Engineer: The target is a PRC-barrel domain-containing protein from Aneurinibacillus, possibly a single domain of it.

Its sequence is: MQRARDIIGLPVIELKRGKEVGYVHDLLFNERMELAGLLLVEKNFLRKGKYVPAEAICAIGADCVTITERAMVLFSSLPSNWICVQTGKAHMQNRMFITDTGEQLGFVEDVYFSAETGRIVGYELSNGILSDIMDGRKMIRSAPNIKMGEDTVIVSPGE

The starting minibinder, 83 residues long, is: PSYFSEVREISEEEFIRIPENSSIFLIYGKGNLIAFAEENPREGLLVYDRKRWKAYFVVLKAPRDVAMEVMKAAIEYVEEYLA

Modelled complex:
Amino acid sequence: MQRARDIIGLPVIELKRGKEVGYVHDLLFNERMELAGLLLVEKNFLRKGKYVPAEAICAIGADCVTITERAMVLFSSLPSNWICVQTGKAHMQNRMFITDTGEQLGFVEDVYFSAETGRIVGYELSNGILSDIMDGRKMIRSAPNIKMGEDTVIVSPGE
Amino acid sequence: PSYFSEVREISEEEFIRIPENSSIFLIYGKGNLIAFAEENPREGLLVYDRKRWKAYFVVLKAPRDVAMEVMKAAIEYVEEYLA
């Protein structure tokens, strides 16, 4: 199980040449909440982020991410229902988890996923810095009763 | 006295499935270790090592309500196990 913030910022190494090509800028998940790929920022920072599809990822390690070959796609060509952790207008971070009865559970601080399956395992929720220090945070397990809306995340009964 | 009797290394599948009766957990992190607990665990707590990518189940001697003290103690128990 991997924490998204531990992967974001890692160096990306292209295995064929052993070359560090950039850093993980974000993780991209498809409509099934499966890892679709990485957003890459090149070392010089003069170019926009590029997409590395999940099938080009060899390994997600604790110290780096390895790729077989850079596959570069502009963001505008990606499906609109795919979602990043921290990038873009409709990203996961800071979304409010609410129940279908209107109870607020907290906002997304981090995402936990499996590098092996690519699936989201759970969402780390925060209720602000002071509450987090005093009472800690909560994690909600990923389940079919969780629906990613445009602005919020809705948890239905039976969770 | 320790709250715990045992540490078991568990699989990612096992970690994801535990606890079976709750979708919401209390979490507490210190260094590379993160403790996860139901509010009222019967058997134990989960501890995850985010550096080694290893999961542990920390067995309670007796059922109890989880508070920050118990979660901190679970992390310390795993730290001693790994030392």

Where does it sit?

Analyst: It covers the target's N-terminal Met1 and nearby Tyr112 and Val121, and pairs its second strand with the target strand running from Arg137 to Arg141. All structures and outcomes here are computed, not measured.

Engineer: What does Arg17Ala + Pro19Ala + Glu20Gln do in the binder's first helix?

Analyst: Predicted binding is weaker, so the start remains the running best. Binder Pro19 originally makes a backbone hydrogen bond to target Arg141, which the other two only graze. The variant has no reliable placement, leaving the cause unclear.

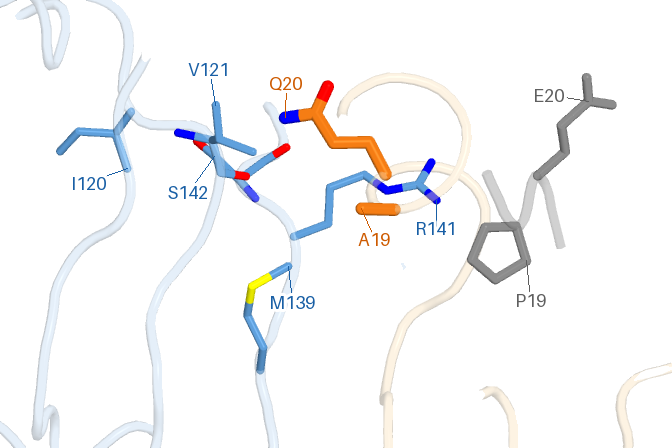
Glu20Gln and Pro19Ala are overlaid on the earlier pose near target Val121 and Arg141, with old side chains gray, new ones orange and target residues blue. Each close-up shows one of several predicted models, with close polar atoms joined by dashes; only those that persist from model to model count as bonds in the text.

Engineer: And Ser22Asn + Phe25Leu + Leu26Arg, in and just before the second strand?

Analyst: The predicted effect is positive, and this becomes the running best. Binder position 26 trades packing against target Lys138 for a hydrogen bond to the target Asp135 backbone, a natural role for arginine's long, donor-rich side chain. Binder Leu25 keeps the backbone pairing with target Met139, while Asn22 loses serine's bond to target Arg141. No single mutation can take the credit.

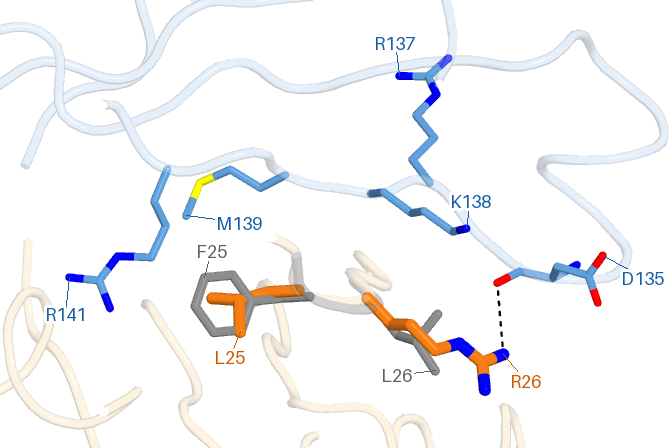
Phe25Leu and Leu26Arg are shown with target Asp135, Lys138 and Met139.

Engineer: How does Ser23Met + Tyr48Ala + Trp53Gln fare?

Analyst: It weakens predicted binding. Binder Met23 gains packing and a backbone bond to target Arg141, but Ala48 hardly reaches target Met1. Binder Gln53 hydrogen-bonds to target Gln2, where tryptophan also covers Ile60, Gly61 and Ala62. Losing two aromatic surfaces may outweigh the gains.

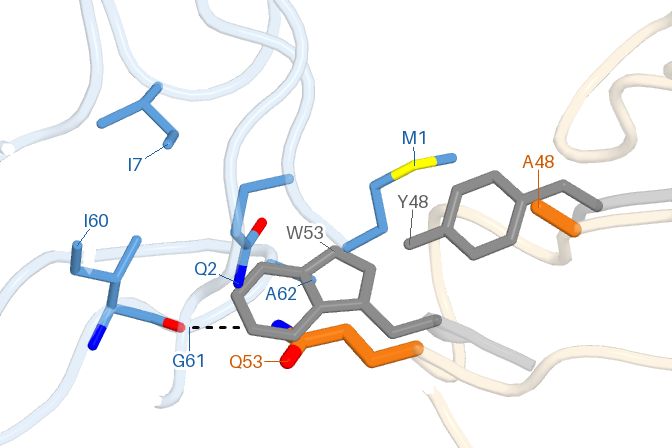
Trp53Gln and Tyr48Ala appear beside target Met1, Gln2 and Ile60.

Engineer: What about Ser23Pro alone, in the loop?

Analyst: Predicted binding is essentially unchanged, so it is not kept. Proline forms a backbone bond with target Arg141, which serine only brushes, but that brings no evident benefit.

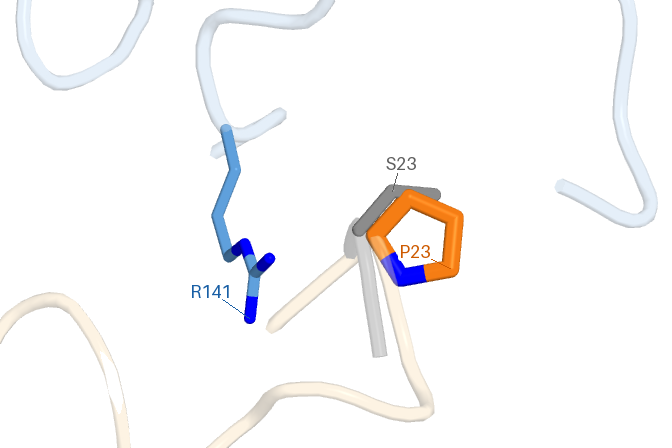
Ser23Pro is shown with target Arg141.

Engineer: And Tyr48Phe, on the fourth strand?

Analyst: The predicted effect is negative. The ring still rests against target Met1, but the hydrogen bond to its backbone disappears, as does some packing elsewhere. This suggests the hydroxyl is useful here.

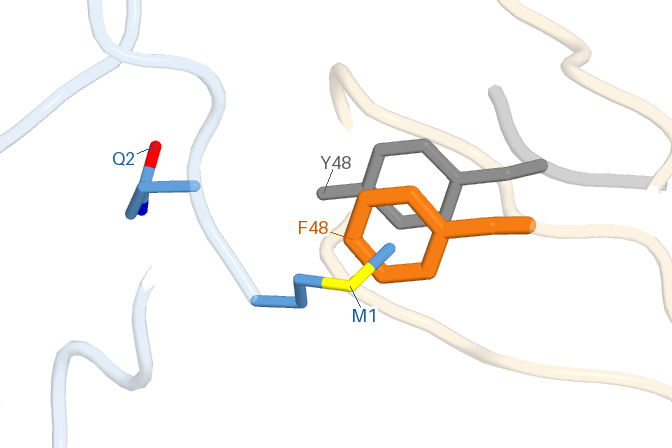
Tyr48Phe appears beside target Met1 and Gln2.

Engineer: What comes of Ser23Pro + Ala55Tyr?

Analyst: Predicted binding is stronger, and both mutations carry forward. Binder Pro23 again bonds to target Arg141. On the binder's fifth strand, Tyr55 lies against target Met1 and hydrogen-bonds to its backbone, where alanine makes no lasting contact. Since proline alone is neutral, the tyrosine probably supplies the gain, alone or in concert with it.

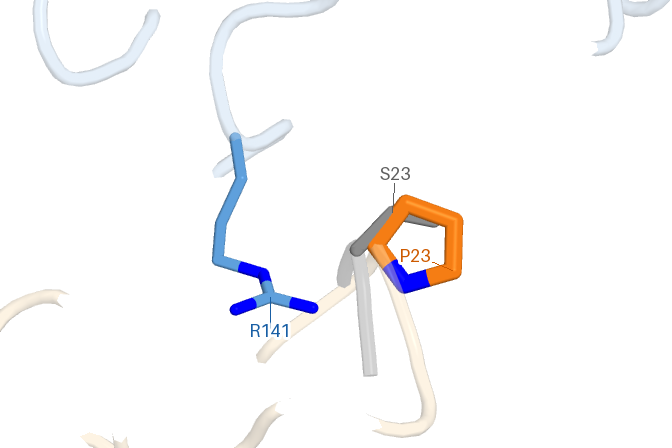
Ser23Pro is drawn next to target Arg141.

Engineer: How about Arg26Phe + Arg50Lys?

Analyst: This round gives weaker predicted binding. Binder Phe26 leans on target Lys138 but cannot hydrogen-bond to Asp135 as arginine does. In a binder loop, Lys50 keeps the salt bridge to target Asp6 but loses packing there and on target Arg3. Either loss could matter.

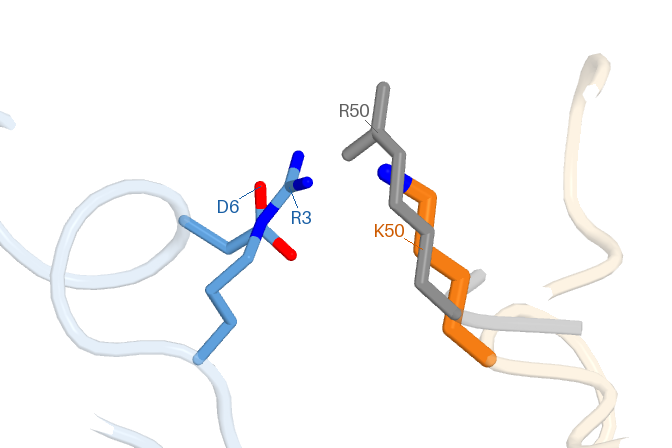
Arg50Lys is shown with target Arg3 and Asp6.

Engineer: And Phe15Trp + Arg26Met + Ile34Val?

Analyst: Predicted binding is much weaker. Binder Trp15 still contacts target Met1, but Met26 gives up the bond to target Asp135, and the shorter Val34, on the third strand, scarcely reaches target Tyr112. Their separate costs are unknown.

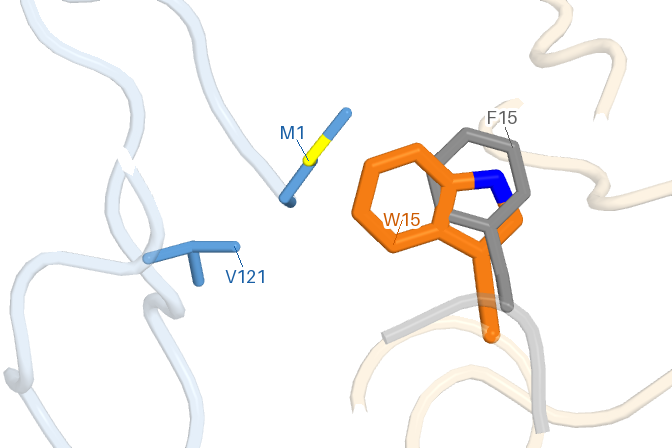
Phe15Trp appears with target Met1 and Val121.

Engineer: What does Glu20Leu + Phe36Leu do?

Analyst: It strengthens predicted binding and becomes the running best. Binder Leu20 retains the backbone bond to target Arg141, while Leu36, on the third strand, keeps target Met139 and lets go of Met1. Binder Ile27 gains packing on target Met139, and binder Tyr55 loses its packing on target Met1. These mixed shifts do not clearly explain the gain.

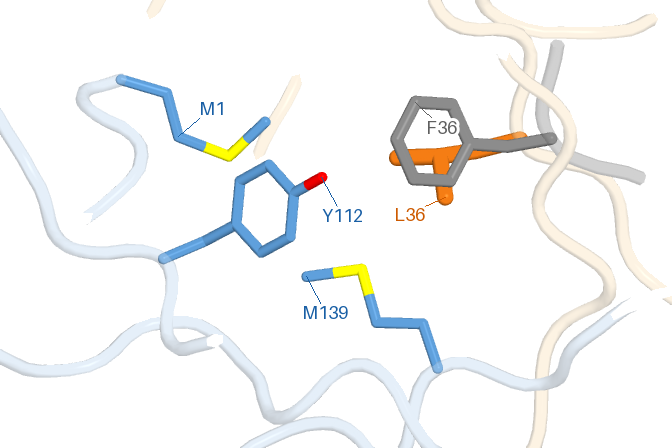
Phe36Leu is shown among target Met1, Tyr112 and Met139.

Engineer: And Pro19Val, in the first helix?

Analyst: Predicted binding is much stronger, and valine joins the running best. Binder position 19 moves its contact from target Arg141 to Val121, and binder Leu20 now packs there too. A compact hydrophobic side chain seems to suit this nonpolar patch, and removing proline may also relax the helix.

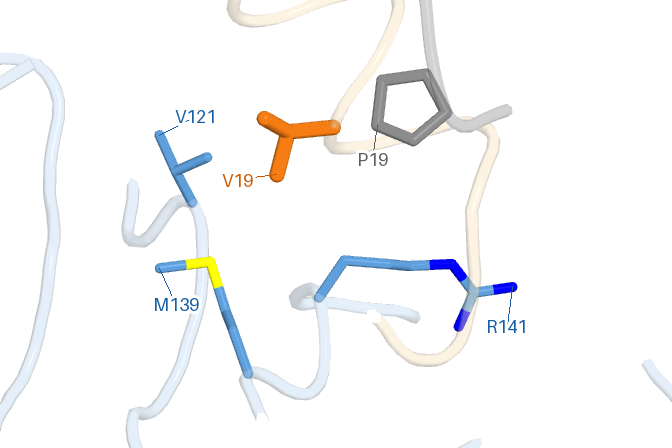
Pro19Val is shown near target Val121 and Arg141, with the old binder overlaid on the new pose.

Engineer: How does Val19Tyr + Asn22Asp + Tyr48Trp compare?

Analyst: The predicted effect is strongly negative. Binder Tyr19 hydrogen-bonds to target Val121 and extends to Met139 and Arg141, while binder Trp48 adds target Gln2 and Arg3. Binder Asp22 stays marginal. However, binder Leu20 loses target Val121 and binder Trp53 loses target Gln2, so the larger rings may displace their neighbours.

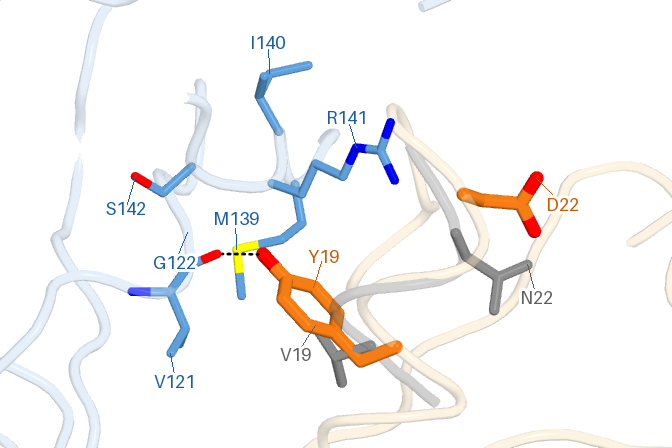
Val19Tyr and Asn22Asp appear with target Val121, Met139 and Arg141.

Engineer: What about Leu20Gln + Pro23Gly + Ile27Met?

Analyst: The predicted effect is neutral, and the running best stands. Binder Gln20 swaps packing on target Val121 for a hydrogen bond to its backbone. Binder Gly23 and Met27 preserve the backbone bonds to target Arg141 and Arg137, and methionine covers the same residues as isoleucine, which may explain the tolerance.

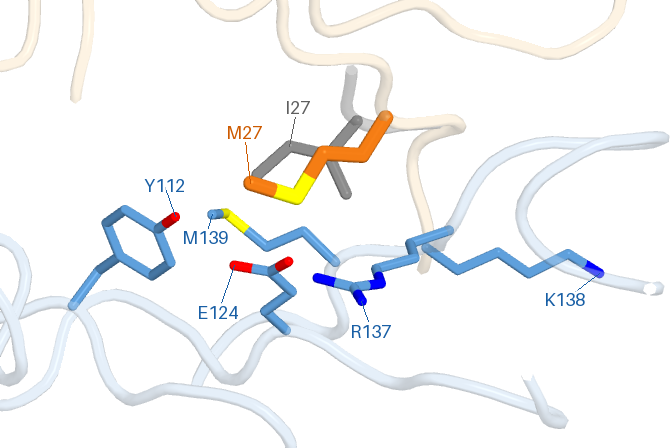
Ile27Met is shown with target Tyr112, Glu124 and Arg137.

Engineer: And Ile27Met + Trp53Arg + Met71Leu?

Analyst: Predicted binding is far weaker, with no dependable pose. Binder Met27 is tolerated in the previous round, and Met71, in the second helix, has no steady target contact. Suspicion therefore falls on losing binder Trp53 from target Gln2, Gly61 and Ala62, though that mutation is not isolated.

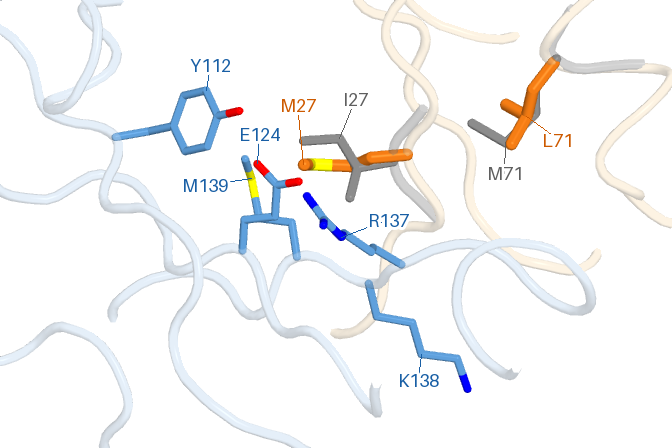
Ile27Met and Met71Leu are overlaid on the earlier pose, with target Tyr112, Arg137 and Met139 drawn.

Engineer: What happens with Phe15Leu + Leu25Phe?

Analyst: The pair has a large negative predicted effect, and its placement is uncertain. In the running best, binder Phe15 rests on target Met1 and binder Leu25 pairs with target Met139. The starting design accommodates Phe25, hinting that Phe15Leu is the problem, but the surroundings have changed since then.

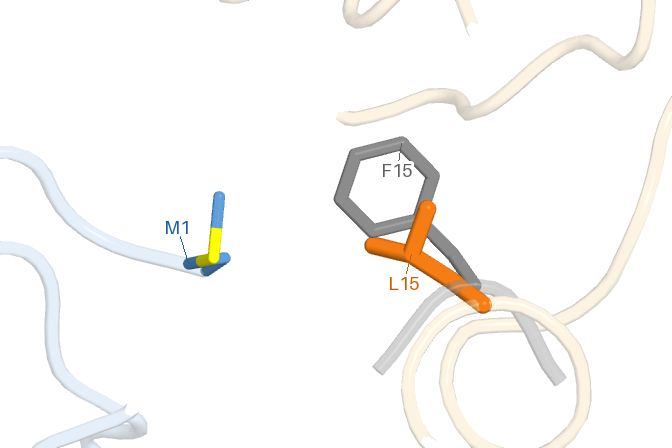
Phe15Leu is overlaid on the earlier pose beside target Met1.

Engineer: And Val19Trp alone?

Analyst: It makes predicted binding much weaker. Tryptophan reaches beyond target Val121 to Met1, Tyr112, Gly122 and Met139, yet binder Tyr48 loses target Tyr112 and binder Trp53 loses target Gln2. As with tyrosine here, the bulk probably disturbs the wider fit despite the extra contacts.

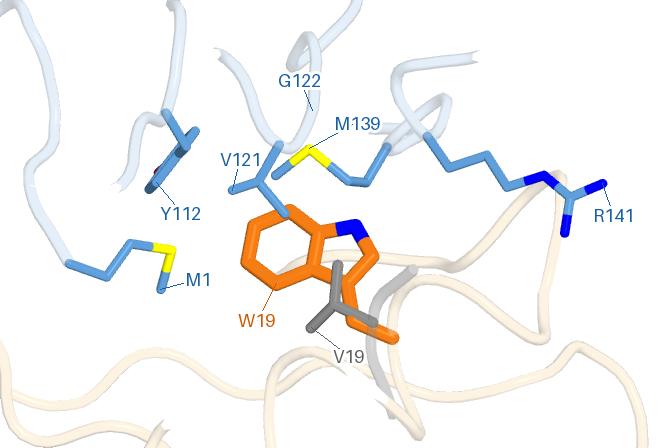
Val19Trp appears among target Met1, Tyr112, Val121 and Met139.

Engineer: How does Glu12Val + Arg26Lys fare?

Analyst: The predicted effect is sharply negative, and no trustworthy pose emerges. Beforehand, binder Glu12 and Arg26 hydrogen-bond to the target backbone at Met1 and Asp135, respectively. Valine's side chain cannot make that bond, and lysine may not match arginine's geometry, so either could be responsible.

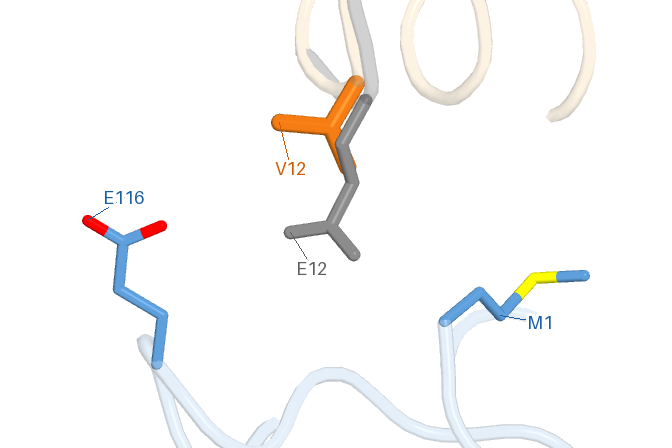
Glu12Val is overlaid on the earlier pose near target Met1 and Glu116.

Engineer: And Arg50Asn?

Analyst: Predicted binding stays about the same, and arginine remains. A hydrogen bond replaces the salt bridge to target Asp6, while a positive charge close to target Arg3 is removed. The lost attraction and relieved repulsion may cancel.

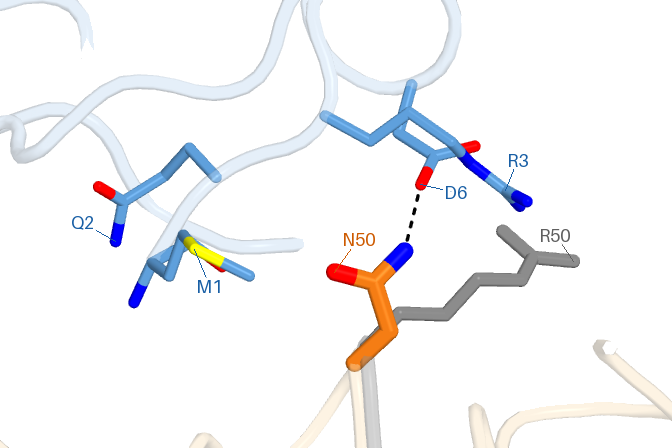
Arg50Asn is shown beside target Arg3 and Asp6.

Engineer: Which design is best overall?

Analyst: The one from the Pro19Val round, with predicted binding much stronger than the start and a confidently modelled interface. It carries Pro19Val + Glu20Leu + Ser22Asn + Ser23Pro + Phe25Leu + Leu26Arg + Phe36Leu + Ala55Tyr.

Its sequence is: PSYFSEVREISEEEFIRIVLNNPILRIYGKGNLIALAEENPREGLLVYDRKRWKYYFVVLKAPRDVAMEVMKAAIEYVEEYLA

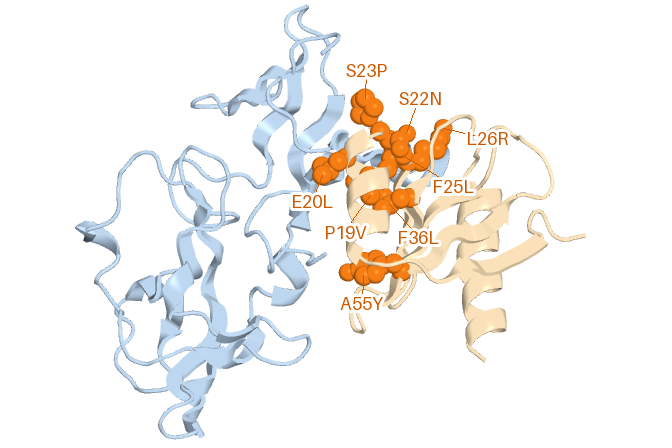
The final complex shows the target in pale blue and the binder in pale orange, with side chains that differ from the start as orange spheres.

Engineer: What does this target want from a binder?

Analyst: The predictions favor backbone pairing from binder positions 23, 25 and 27 to target Arg141, Met139 and Arg137, with binder Arg26 reaching the target Asp135 backbone. Target Val121 suits a compact hydrophobic residue, binder Val19, flanked by Ile16 and Leu20. Aliphatic side chains at binder positions 27, 34 and 36 cover target Tyr112 and Met139.

Around the target's N-terminus, the predictions favor aromatic binder residues Phe15, Tyr48, Trp53 and Tyr55, with Glu12 and Tyr55 hydrogen-bonding to the target Met1 backbone. Binder positions 20, 23, 27 and 50 tolerate some variation. The clearest things to avoid are a bulky ring at binder position 19 and removal of the Tyr48 hydroxyl. Replacing binder Glu12, Phe15, Arg26 or Trp53 also looks risky, although that evidence comes only from combined mutations.